# Varying a minibinder against the endoribonuclease YoeB

The binder covers a largely helical patch of YoeB, an endoribonuclease from Actinomycetota. Along one target helix, a leucine and a tyrosine lie among charged and polar side chains, and the patch extends into neighboring loops. The binder is an 88-residue minibinder that meets this surface with its third and fourth helices and the loop between them.

Target sequence: MRLDYADRELERKCTDERYMQRKLGAQVAKALKLRITELRYATEMADLLAGTGRWEELSGDLSGKWSARLTANWRLVVRPGEGEAHAVIVVEIVDYHRR

Starting binder sequence: SKAYKRAVLRRIKKIINEIQSSKAYKRIDRLVKSGKSSKLSDEELEFYRQFRVIVALYKEMDENTDEDTIEMALEGLKEAKKKAKALQ

Predicted structure:
């Protein structure tokens, strides 16, 4: 799928390896690169369920969004793009421990 | 450990090679690459897409990849191998 980003900070975190490592640390950055690879090779959201990122479709207030595990405590949140088929929007990279 | 991860990565590579050598995979891959994916069932397309994702991930993995990701890739490949046999 084609990747879009909710803002420029997310885009930089996902496309600039030195920046992502500085902001997220090497281990989270390595996991993020694997999740980006899954997104690029998937043709639809359901294909992510066969991946290694523990992708799940979220419910309630987060309905329409999907979550992947980066490490035990970090998550990547995306949603399907509107309009054009086969697009996904990166919405958030979040540390679960703050919850 | 890194030694354990390297052993699992070698198993992953072996299973990838086995699936890529199967009659089912070769037939499906040929149809997709020739633009004839409309001749494939939903099950065949799902198998092909799932397998391609794992192969792409394998190319990015090494002994520094978290153990959970490596183990899930192995489990996904075991399932893909069963599907390849069923799709003969």

Every structure and binding outcome described here is a computational prediction, not a measurement. Each candidate is made from the best design so far, called the reference, and is compared with it.

## 1. A73L

Ala73, in the binder's fourth helix, only grazes target Thr52. Grafting A73L onto the reference is predicted to tighten its grip on the target greatly.

Leu73 rests against Thr52. Elsewhere, binder Met61 gains contact with target Leu34, while binder Gln50 leaves target Ala50. The larger side chain probably fills space that alanine leaves empty. A73L is carried forward.

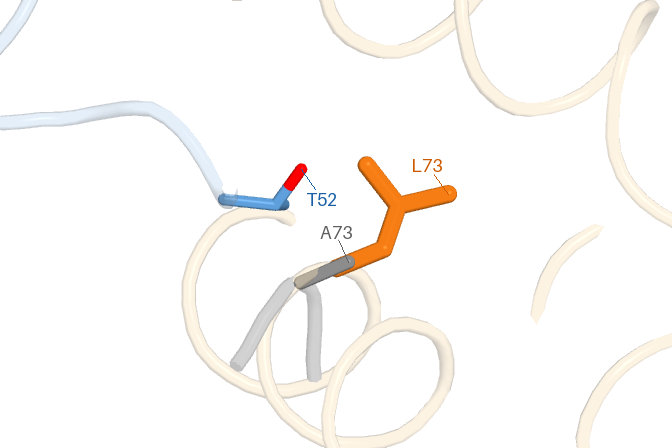
A73L beside target Thr52, with the old side chain in gray, the new one in orange and the target in blue. Each close-up shows one of several predicted models, with close polar atoms joined by dashes; the text follows the consensus of the predictions, so the two can differ.

## 2. L57Y

Leu57, in the binder's third helix, nestles among target Leu34, Thr37 and Glu38. The computed effect of L57Y is strongly unfavorable for binding.

The candidate has no reliably predicted placement on the target. A plausible reading is that a long, rigid ring cannot fit where leucine does. Leu57 stays.

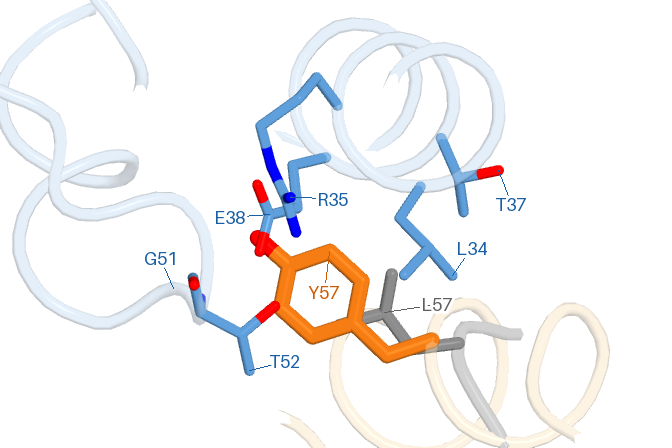
L57Y laid onto the reference's pose, near target Leu34, Thr37 and Glu38.

## 3. M61W

Met61, in the binder's connecting loop, leans on target Leu34. With M61W, predicted binding weakens sharply.

The modelled complex is too uncertain to read contacts from. Tryptophan's double ring may be too bulky for a space that flexible methionine can adapt to, and the substitution is dropped.

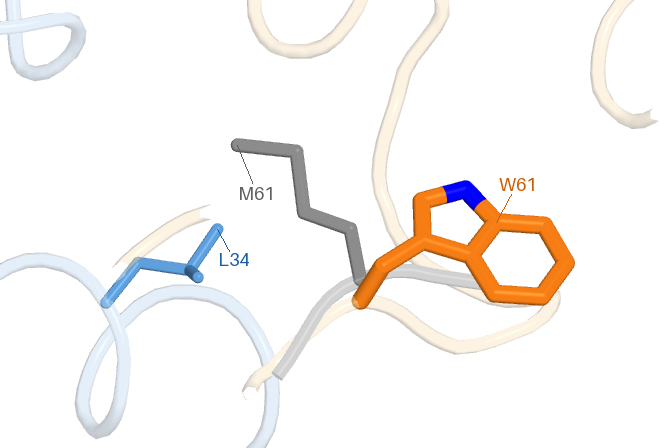
M61W beside target Leu34.

## 4. M72S

Met72, in the binder's fourth helix, lies against target Thr52. Taken on its own, M72S appears to disfavor binding in the prediction.

Ser72 still touches Thr52, but a short polar side chain probably buries less of the surface there. Met72 is kept.

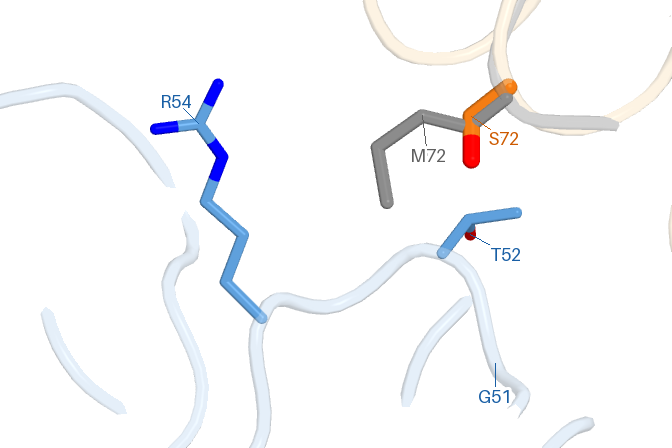
M72S with target Gly51, Thr52 and Arg54.

## 5. N64D

Asn64, in the binder's loop, makes only glancing contact with target Lys30. Predicted affinity with N64D shows no real departure from the reference.

Asp64 brushes target Gln27 and Lys30 without forming a salt bridge, the close pairing of opposite charges. The position seems too peripheral for the added charge to matter, and Asn64 remains.

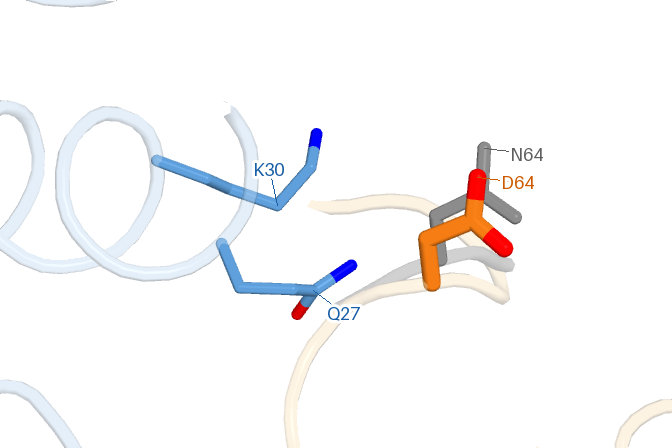
N64D near target Gln27 and Lys30.

## 6. L73V

Binder Leu73 sits against target Thr52, and L73V shortens it. Against the target, this form is predicted to perform far worse than the reference.

No dependable bound arrangement emerges. Valine is also hydrophobic but, like alanine, may lack the reach to cover Thr52, and its branching near the backbone suits a helix less well. Leu73 stays.

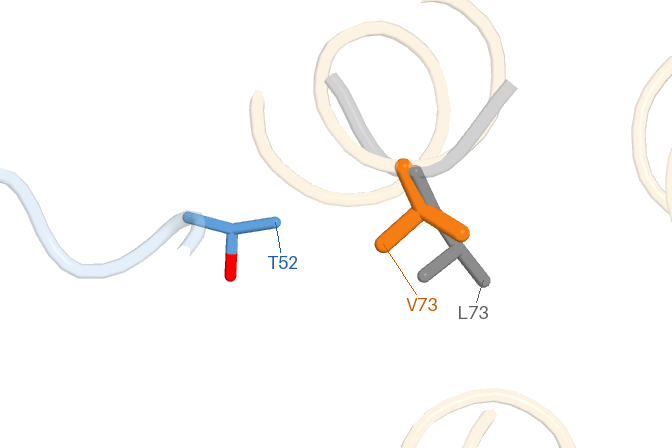
L73V beside target Thr52.

## 7. D68L

Asp68, in the binder's fourth helix, forms a salt bridge with target Arg54. Introducing D68L into the reference loosens its modelled grip on the target.

Leu68 touches Arg54 but cannot pair with its charge. Nonpolar contact appears to be a poor exchange for the salt bridge, so Asp68 is retained.

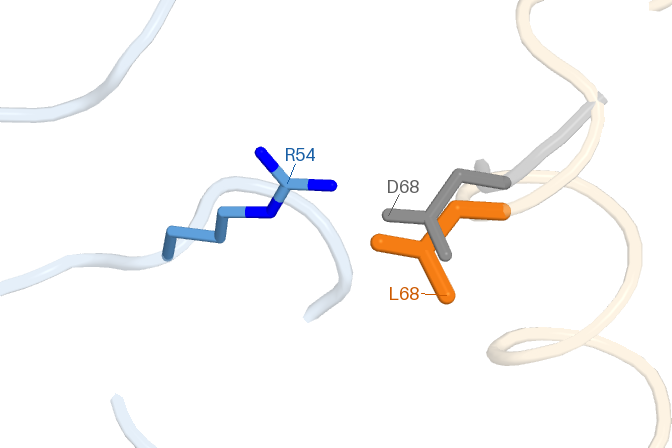
D68L beside target Arg54.

## 8. M61Y

M61Y replaces the binder's loop methionine, which contacts target Leu34. The computed effect is about neutral for binding.

Tyr61 keeps that contact and hydrogen-bonds to target Thr52. Binder Arg49 gains a salt bridge to target Glu44 and contact with Asp47, and binder Gln50 returns to target Ala50. The contacts do not explain why these additions bring no gain. A single ring seems tolerable where tryptophan is not, but the reference keeps Met61.

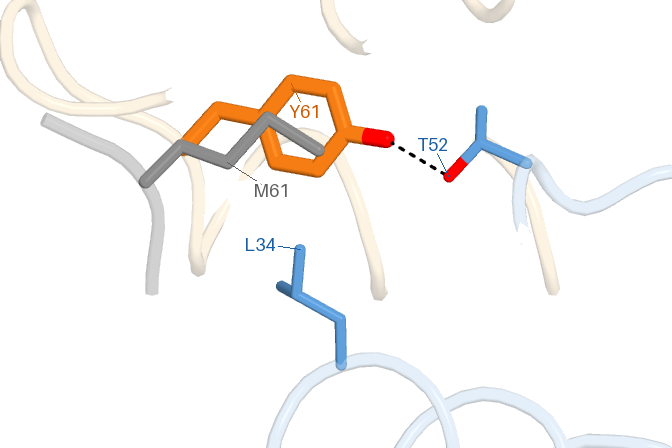
M61Y with target Leu34 and Thr52.

## 9. R52S

Arg52, in the binder's third helix, rests on target Tyr41. With R52S, predicted binding improves.

Binder Ser52 still touches Tyr41, and binder Arg49 now lies against target Asp47 and forms a salt bridge with it. Binder Glu46 also comes near Asp47, a potentially repulsive pairing. Removing a long, positive neighbor may let Arg49 settle into a position good enough to outweigh that cost. R52S joins A73L in the reference.

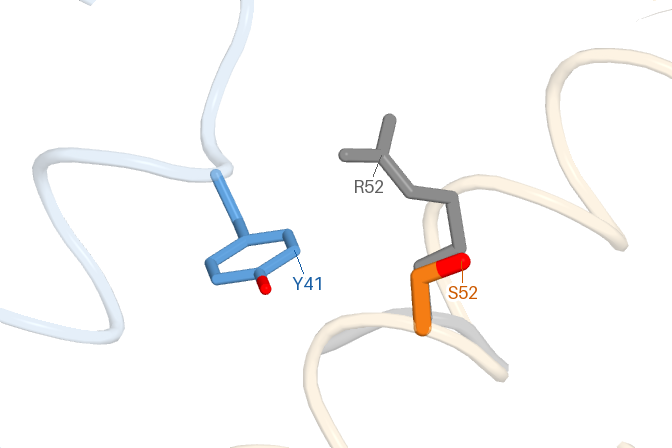
R52S beside target Tyr41.

## 10. G76Q

Gly76, in the binder's fourth helix, has no consistent contact with the target. By itself, G76Q is predicted to disfavor binding.

Gln76 hydrogen-bonds to the backbone of target Ala50, so the contacts alone do not explain the decline. Fitting a larger polar group here may cost more than the bond returns. Gly76 stays.

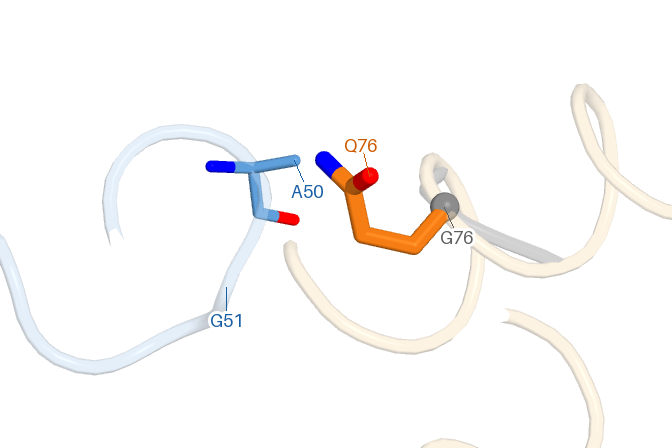
G76Q near target Ala50 and Gly51.

## 11. R49A

Arg49, in the binder's third helix, lies against target Asp47 and pairs with its charge. Predicted affinity with R49A shows a steep decline from the reference.

The binder's position on the target becomes uncertain. Alanine removes both the charge and the reach of arginine, and either loss could contribute. The substitution is set aside.

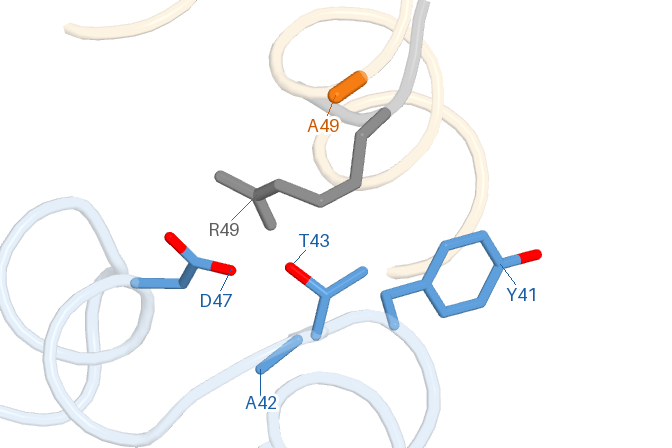
R49A with target Tyr41, Ala42, Thr43 and Asp47.

## 12. D68Y

D68Y puts an aromatic ring in place of binder Asp68, the salt-bridge partner of target Arg54. Against the target, this form is expected to perform far worse than the reference.

Tyr68 lies against Arg54, as leucine does in candidate 7. Both results suggest that the negative charge matters, and tyrosine's bulk may add a further penalty. Asp68 remains.

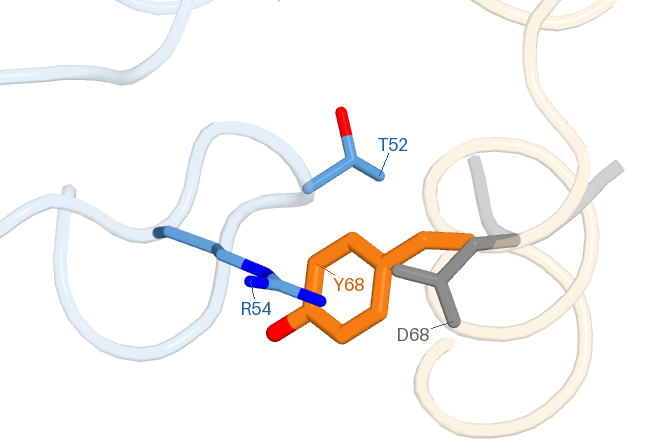
D68Y with target Thr52 and Arg54.

## 13. L73K

L73K places a positive charge where binder Leu73 meets target Thr52. Grafting it onto the reference is predicted to loosen the grip severely.

The prediction gives no trustworthy docking position. Lysine has ample length, but shielding its charged tip from water at a packed site is probably costly. Leu73 is kept.

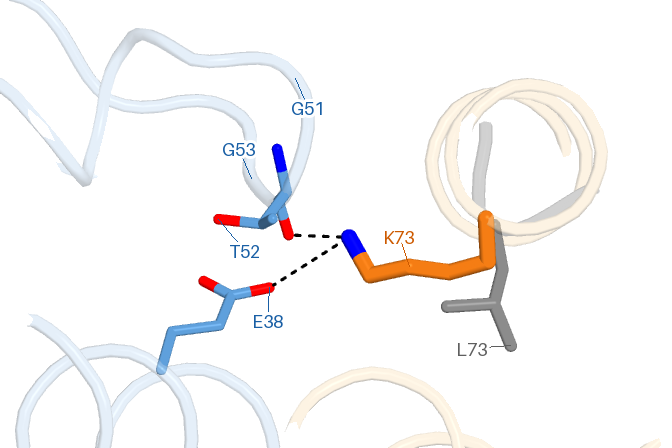
L73K among target Glu38, Gly51, Thr52 and Gly53.

## 14. L73H

L73H exchanges the same binder leucine, on target Thr52, for a polar ring. The modelled effect is strongly unfavorable for binding.

Again the bound arrangement is unresolved. Alanine, valine, lysine and histidine all trail leucine, which suggests that the site needs both its shape and its nonpolar character. The reference is unchanged.

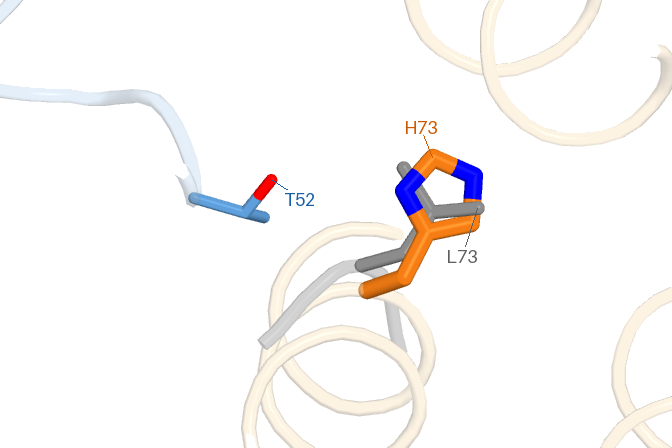
L73H beside target Thr52.

## 15. E60M

Glu60, in the binder's third helix, hydrogen-bonds to target Thr37. With E60M, predicted binding holds about steady.

Met60 lies along target Lys33, Leu34 and Thr37 and makes a backbone hydrogen bond with target Lys30. These contacts may roughly repay the lost bond to Thr37. Glu60 stays in the reference.

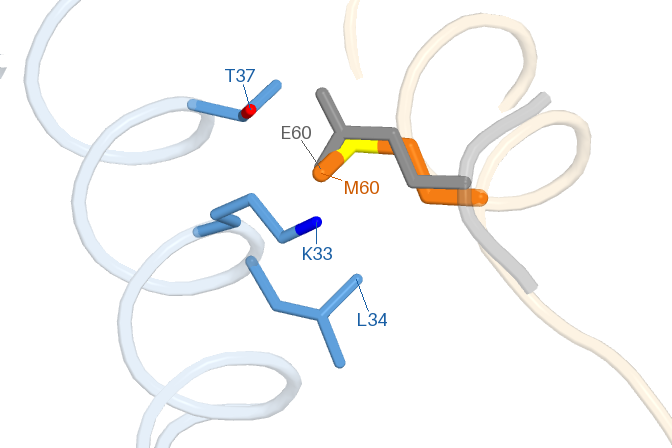
E60M with target Lys33, Leu34 and Thr37.

## 16. R49M

R49M swaps binder Arg49, paired with target Asp47, for a long but uncharged side chain. Taken on its own, it appears to disfavor modelled binding heavily.

No convincing complex is predicted. Since methionine fares poorly just as alanine does, length without polar interactions seems insufficient here. Arg49 is retained.

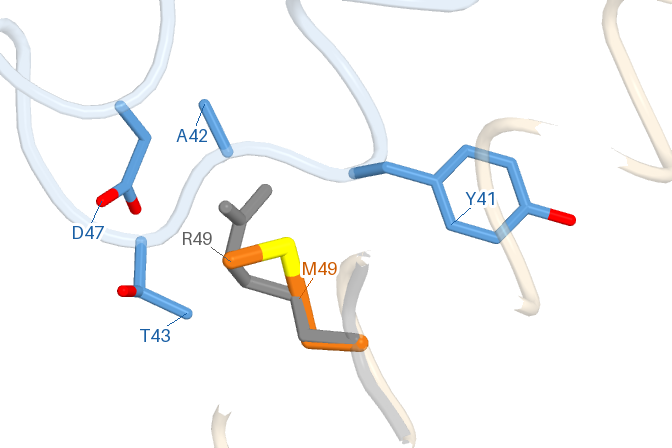
R49M laid onto the reference's pose, near target Tyr41, Ala42, Thr43 and Asp47.

## 17. R49H

R49H puts a mostly neutral, polar ring where binder Arg49 bridges to target Asp47. Computed affinity declines from that of the reference.

His49 hydrogen-bonds to the backbone of target Tyr41 instead, and binder Glu46 no longer sits near the like charge of Asp47. Both changes may soften the loss of the salt bridge, which would explain why histidine costs less than alanine or methionine. Arg49 stays.

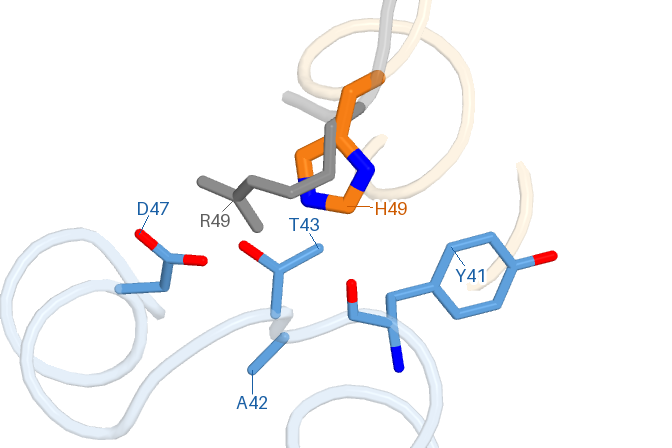
R49H with target Tyr41, Ala42, Thr43 and Asp47.

## 18. D62R

Asp62, in the binder's loop, forms a salt bridge with target Lys30. Against the target, the D62R form is predicted to perform far worse than the reference.

The candidate cannot be placed with any certainty. Reversing the charge probably turns attraction to Lys30 into repulsion, and the substitution is dropped.

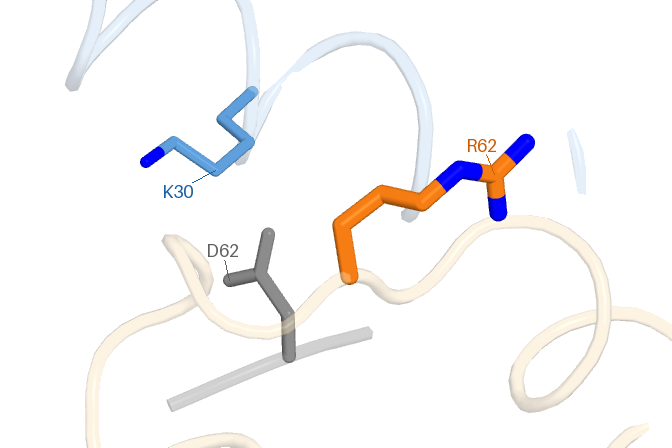
D62R beside target Lys30.

## 19. T69E

Thr69, in the binder's fourth helix, only skims target Leu34 and Thr52. Adding T69E to the reference greatly improves its predicted grip on the target.

Glu69 presses against Leu34, forms a salt bridge with target Arg35 and hydrogen-bonds to Thr52. Binder Arg49 adds contact with target Thr43 and a salt bridge to Glu44, binder Gln50 regains target Ala50, and binder Glu46 is no longer close to target Asp47. In exchange, binder Ser52 leaves target Tyr41, and binder Glu60 loses its hydrogen bond to target Thr37.

Glutamate's length and charge probably let it engage partners that threonine hardly reaches, though the shifts elsewhere may contribute. T69E is carried forward.

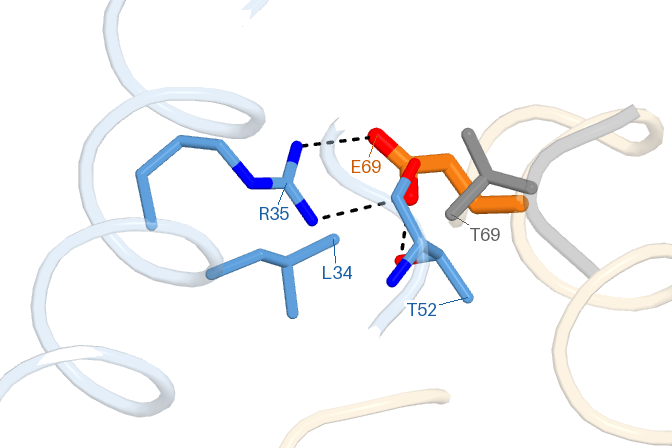
T69E with target Leu34, Arg35 and Thr52.

## The best design and what the target favors

The best design of the series is R52S/T69E/A73L. It is predicted to bind far better than the start, and its interface is modelled with confidence.

Final binder sequence: SKAYKRAVLRRIKKIINEIQSSKAYKRIDRLVKSGKSSKLSDEELEFYRQFSVIVALYKEMDENTDEDEIEMLLEGLKEAKKKAKALQ

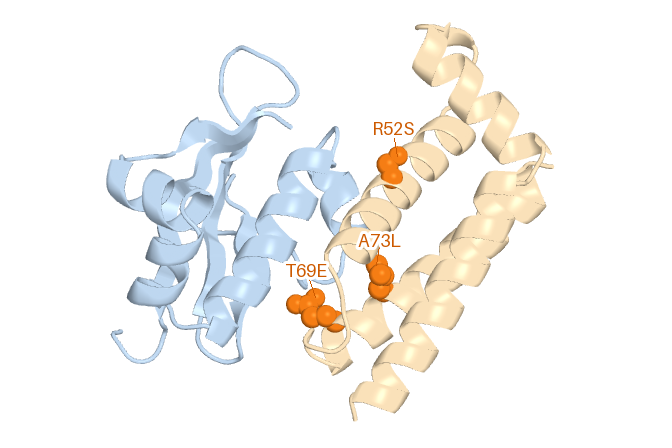
The whole final complex, with the target in pale blue, the binder in pale orange and the R52S/T69E/A73L side chains as orange spheres.

The predictions favor a center of closely fitted nonpolar side chains. Binder Leu57 sits among target Leu34, Thr37, Glu38 and Gly51, binder Met61 meets target Leu34, and binder Met72 and Leu73 cover target Thr52. Binder Val53 and Ala56 lie on target Tyr41, although no candidate tests them.

Around that center, they favor charges complementary to the target's: binder Arg49 for Glu44 and Asp47, binder Asp68 for Arg54, and binder Glu69 for Arg35. Aspartate is also much preferred to arginine at binder position 62, although its salt bridge to target Lys30 is not among the final contacts. Serine is favored over arginine at binder position 52 and glycine over glutamine at 76, while E60M, M61Y and N64D are each tolerated.

The changes to avoid in the binder, as far as the predictions go, are tyrosine at 57, tryptophan at 61, serine at 72, shorter or polar side chains at 73, a positive charge at 62, and loss of the charge at 49 or 68.